# Fitting a minibinder to ribosomal protein eL31

The starting design is a helical minibinder of 89 residues that lies against a strand and a helix of its target, the large ribosomal subunit protein eL31 from Sulfolobaceae. Every structure and change in binding described here is predicted, not measured.

Target sequence: MKEKDNFEMVINFKRAFMGRRNQRTKRAIKMIRNIVQRHFGAEKVIIDPLLAKSITYNGRDKIVRKVRVAVKKIGEKTYLVRLALKSE

Starting design: SIEEEILKRYLAKAREYRRKGLPPRKLGILQLKAAKEKGLSKKEVRRILRALAKVGEDSEEEAEDFVETMLINFESPDLEKLIKEAENQ

Binder helix 4 follows the target strand, where its D65, T69 and N73 hydrogen-bond to the backbone of target N12, V10 and E8, respectively. Around the start of helix 2, binder P23, P24 and R25 rest against target H39. Binder I29, M70 and L82 gather around target F7, while binder E57, E61 and E68 form salt bridges with target R38, K14 and K66.

Each candidate edits the baseline, the best design so far, and is compared with it. Edits always refer to binder residues.

## The start of helix 2 and the face of helix 4

What does P23S do in the loop leading into helix 2?

Result: Predicted binding is weaker. P23 lies against target H39, and the serine variant cannot be placed reliably on the target. Proline restricts the backbone, so it may help hold this loop in shape.

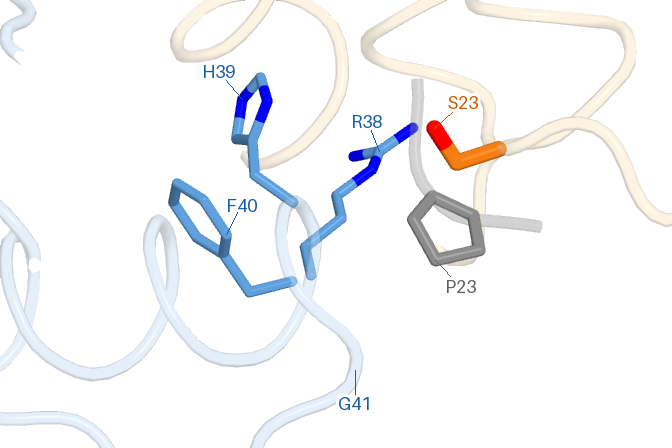
P23S, with the old side chain in gray, the new one in orange and target R38, H39, F40 and G41 in blue. Dashes in these pictures mark polar contacts in a single prediction; the description keeps to bonds found in a majority of the models.

How does R25K + E68R, spanning helices 2 and 4, fare?

Result: The pair underperforms in silico. R25 contacts target F7, H39 and F40, while E68 touches target V10 and pairs with target K66. Reversing the charge beside that lysine could cause repulsion, but no dependable pose emerges, and neither edit can be singled out.

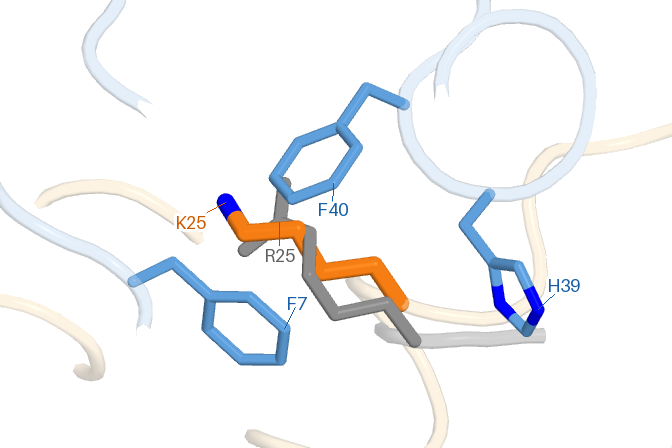
R25K beside target F7, H39 and F40.

What about shortening a side chain on each of those helices, with R25A + T69S?

Result: This candidate is predicted to bind far better and becomes the baseline. Both positions give up contact with target F7. A25 still touches target H39 and F40 and adds a backbone-to-backbone hydrogen bond with H39. S69 keeps the contact with target M9 and the bond to the backbone of target V10. Elsewhere, binder I72 gains target E8, and binder D65 leaves target I11. Smaller side chains may let the chains settle together, though this comparison cannot divide the credit.

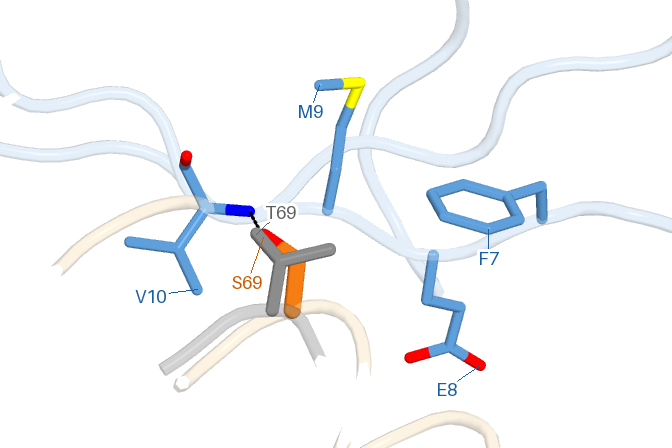
T69S beside target F7, E8, M9 and V10.

What happens when I72N puts an amide on helix 4?

Result: Predicted binding is much weaker. I72 rests against target E8 and R68, and the asparagine variant has no trustworthy pose. Those charged residues have hydrocarbon stems, which plausibly favor a nonpolar neighbor.

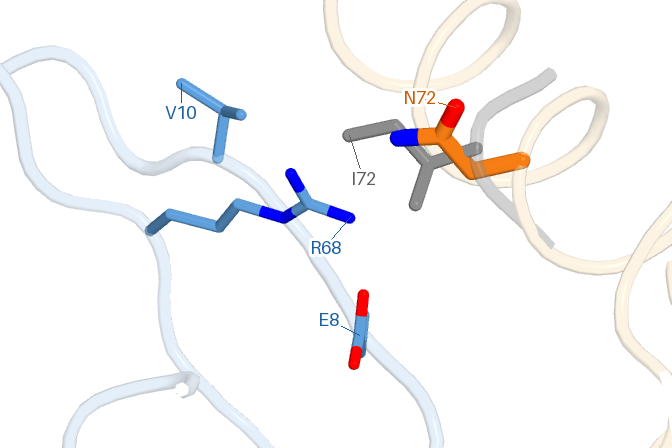
I72N near target E8, V10 and R68.

## Helix 5 and the target's N-terminal loop

How does the complex respond when D78N removes a charge from helix 5?

Result: The edit is predicted to stabilize the complex and is carried forward. D78 only grazes target K4, whereas N78 hydrogen-bonds to its backbone and lies against both K4 and target D5. Unlike aspartate, asparagine can donate a hydrogen bond, and its neutrality probably suits the acidic D5.

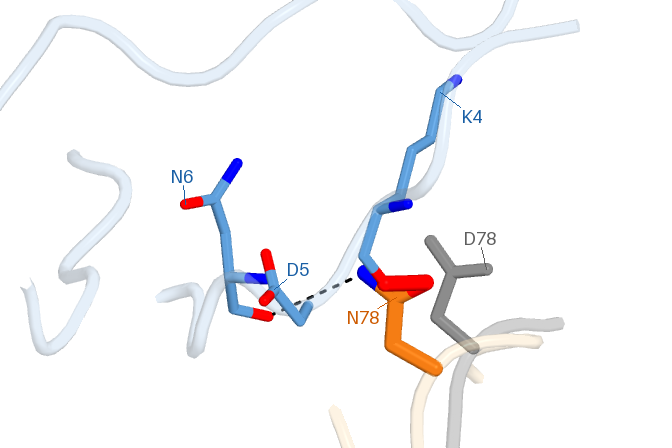
D78N beside target K4, D5 and N6.

And what does N78M do at the same site?

Result: It is inferior by the score, so N78 stays. Methionine's side chain cannot replace the amide's bond to target K4, and it finds no lasting contact. Binder A25 gains target F7, but binder P24 loses target R38. The target loop seems to favor a neutral polar partner.

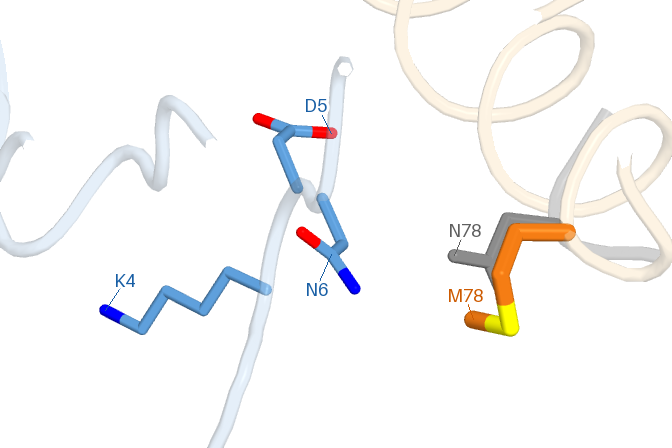
N78M beside target K4, D5 and N6.

## The target strand and the H39 patch

What follows when D65I makes a helix 4 position hydrophobic?

Result: The candidate is predicted to bind worse. I65 touches target I11 but gives up the hydrogen bond to the backbone of target N12. Binder I72 gains target V10, while other contacts lapse, including the salt bridge from binder E68 to target K66. The new packing apparently does not repay these losses.

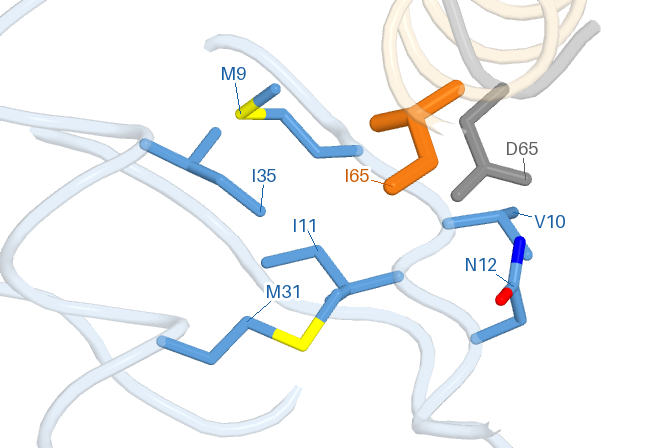
D65I near target M9, V10, I11 and N12.

How does N73V fare two turns along the helix?

Result: It underperforms in silico by a wide margin. N73 lies against target F7 and bonds to the backbone of target E8. Valine's side chain cannot make that bond, a possible reason why the variant has no reliable placement.

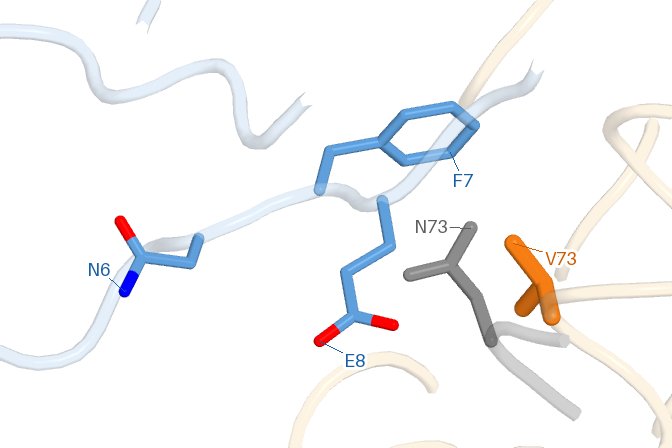
N73V beside target N6, F7 and E8.

What is the effect of K26L on helix 2?

Result: Predicted binding is far weaker. Lysine and leucine both merely brush target H39, so the local contacts do not explain this. The losses appear elsewhere: binder P24 and G56 let go of target R38, and binder D65 loses its bond to target N12.

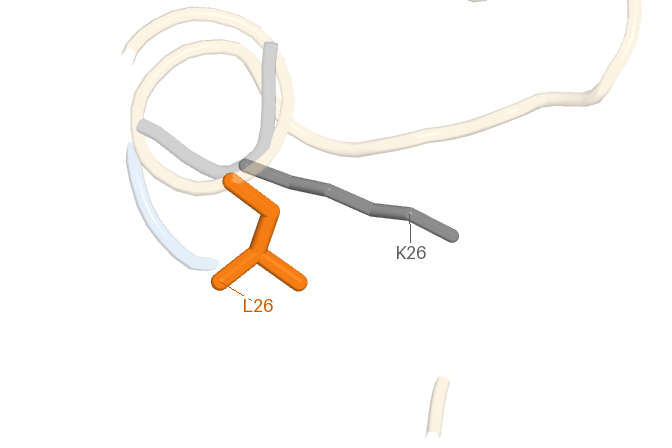
K26L, with no target residue close enough to be drawn.

What happens if S69T restores the starting threonine?

Result: The candidate is inferior by the score, and S69 stays. Both residues touch target M9 and bond to the backbone of target V10. With threonine's extra methyl group, positions 69 and 25 regain target F7, so more contacts need not mean a better prediction. This isolates a preference for serine, perhaps because space beside the strand is tight.

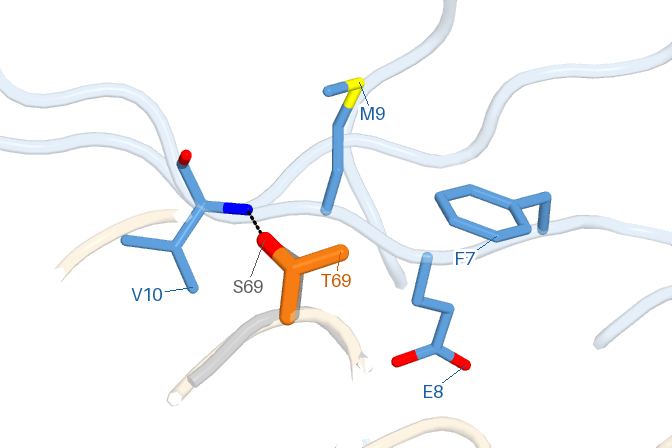
S69T beside target F7, E8, M9 and V10.

How does P24S play out at the start of helix 2?

Result: It is predicted to destabilize the complex greatly. Proline's packing against target R38 and H39 gives way to hydrogen bonds with both. Meanwhile, binder E57 and D65 lose their bonds to target H39 and N12, and binder E61 stops packing against target K14. Proline's rigid ring may position the wider interface in a way that serine cannot.

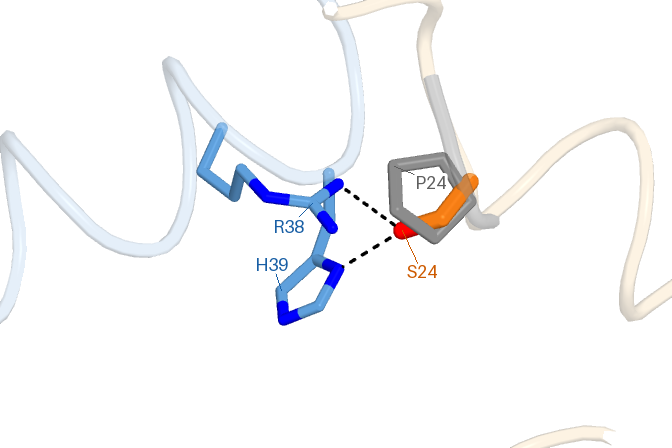
P24S beside target R38 and H39.

What comes of putting two rings on helix 4 with E61H + S69Y?

Result: The pair is predicted to bind worse. E61 lies against target N12 and K14, whereas H61 only skims target R15. Y69 reaches target F7, M9 and I35 but drops the bond to target V10. Among other shifts, binder N78 gains a bond to target E3 and binder D65 loses its bond to target N12. Crowding at position 69 would fit the threonine result, though either edit could be responsible.

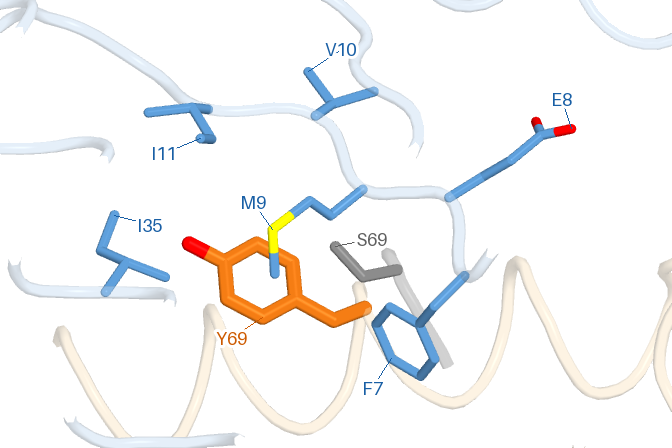
S69Y near target F7, M9, V10 and I35.

What does trimming one carbon from helix 4 with I72V do?

Result: Predicted binding is much weaker. Valine touches target E8 and R68 as isoleucine does, and the only contact lost is between binder P24 and target R38. Isoleucine may fill the space more fully, but the contacts do not account for so large an effect.

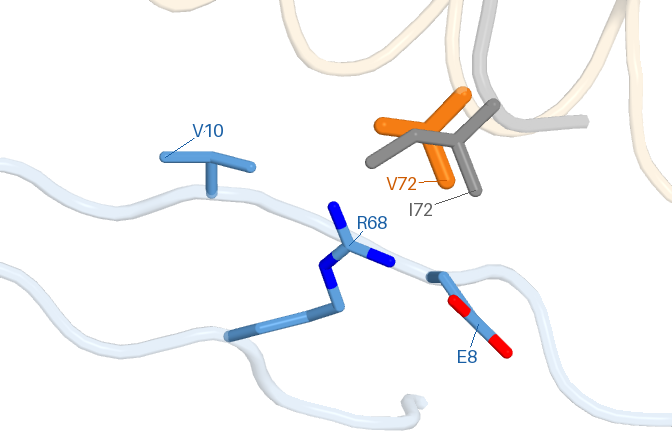
I72V near target E8, V10 and R68.

How does an aromatic ring fare on helix 2 with P24Y?

Result: It is far inferior by the score. Y24 makes a backbone-to-backbone hydrogen bond with target H39 but lacks proline's packing against target R38 and H39. Binder G56 also loses its bond to R38. Together with the serine result, this suggests that proline's particular shape matters.

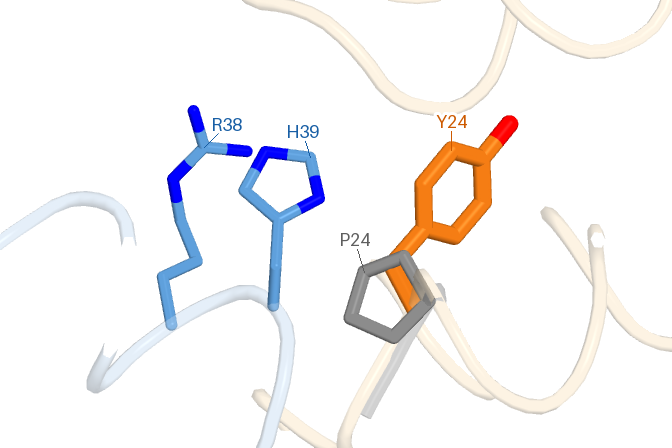
P24Y beside target R38 and H39.

## Around target R38 and along helices 4 and 5

What happens when G56Y + D65F adds aromatics to helices 3 and 4?

Result: The candidate is predicted to bind far worse. The backbone of G56 bonds to target R38, which Y56 hardly reaches. F65 trades the bond to target N12 for contact with target M9, I35 and H39, while binder F66 and I72 lose target H39 and R68, respectively. The trade resembles D65I, but the two edits' effects cannot be separated.

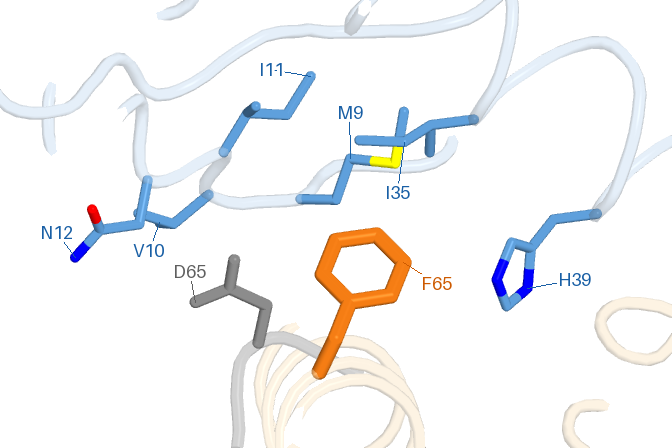
D65F near target M9, N12, I35 and H39.

What about removing two negative charges with E57W + E68Q?

Result: This underperforms heavily in silico. In the loop after helix 3, E57 forms a salt bridge with target R38 and a hydrogen bond with target H39, whereas tryptophan only leans against them. Q68 keeps neither the contact with target V10 nor the salt bridge with target K66. Binder P24 loses target R38, and binder D65 loses its bond to target N12. Lost charge pairing is a likely contributor, at either site or both.

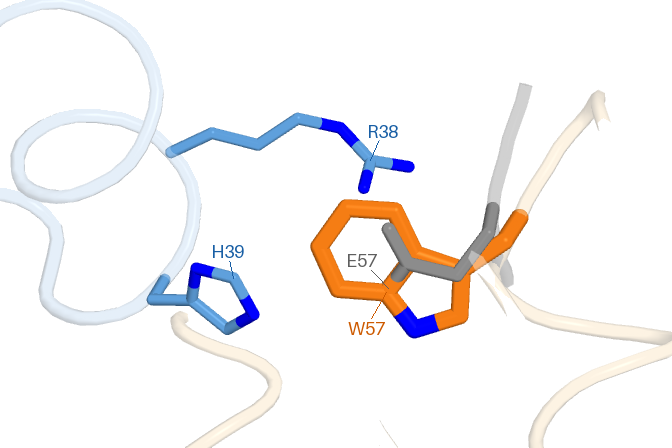
E57W beside target R38 and H39.

How does G56L fare on helix 3?

Result: It outperforms the baseline in silico and is carried forward. L56 keeps the backbone hydrogen bond to target R38 and adds no contact, while binder F66 loses target H39. The contacts therefore leave the gain unexplained. Leucine favors helices more than glycine does and may steady the binder itself. Tyrosine, tried only alongside D65F, does not keep that bond.

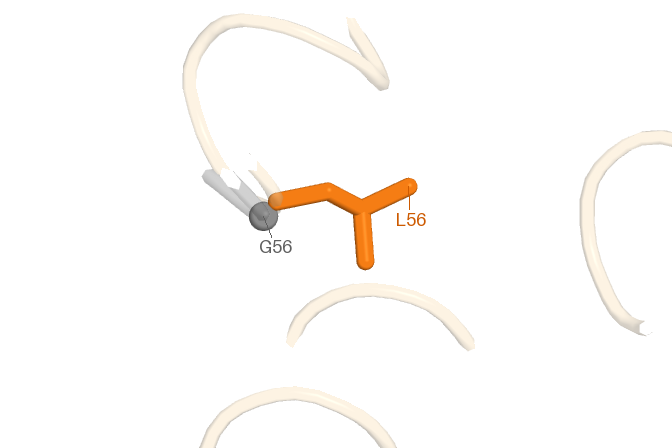
G56L, with no target residue near enough to be shown.

What does I72E + L82Y do across helices 4 and 5?

Result: Predicted binding is far weaker. In the baseline, I72 meets target E8 and R68, and L82 meets target F7. The variant yields no credible pose. Glutamate could repel target E8 and tyrosine could crowd F7, but neither edit is tested alone.

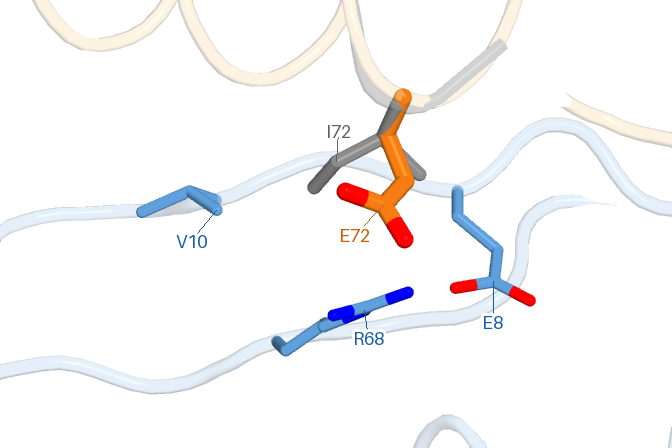
I72E laid onto the earlier design's pose, near target E8, V10 and R68.

## The whole interface

The best design carries R25A + G56L + T69S + D78N. It is predicted to bind far better than the start, and its interface is modelled with confidence.

Final design: SIEEEILKRYLAKAREYRRKGLPPAKLGILQLKAAKEKGLSKKEVRRILRALAKVLEDSEEEAEDFVESMLINFESPNLEKLIKEAENQ

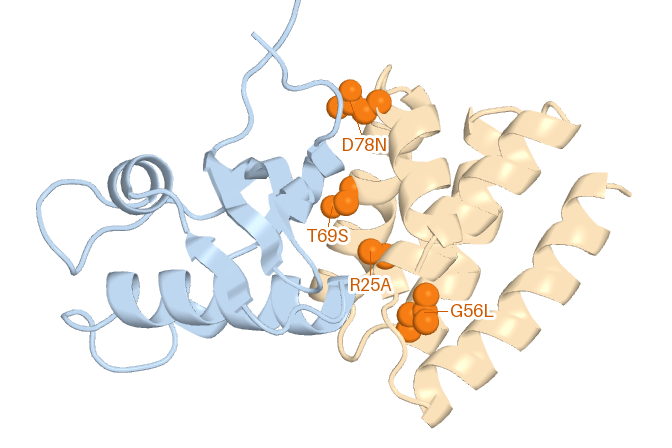
The final complex, with the target in pale blue, the binder in pale orange and the side chains that differ from the start as orange spheres.

Along the target strand, the predictions favor short polar side chains that hydrogen-bond to the backbone: binder D65 to target N12, S69 to V10 and N73 to E8. The neutral amide of binder N78 extends this pattern to target E3, K4 and N6. Nonpolar packing accompanies these bonds, with isoleucine preferred at binder position 72. Binder I29, M70 and L82 surround target F7, although none is varied alone.

At the target helix, the predictions favor prolines at binder positions 23 and 24. The best design follows them with a small A25, whose backbone bonds to target H39, though its separate contribution is untested. Lysine is preferred at binder position 26 and leucine at 56, for reasons the contacts do not reveal. Acidic binder E57, E61 and E68 remain paired with target R38, K14 and K66.

The predictions disfavor trading hydrogen bonds to the target backbone for hydrophobic bulk, enlarging S69, replacing either proline, or making I72 shorter or polar. Candidates that remove the acidic partners also fare worse, though each carries more than one edit.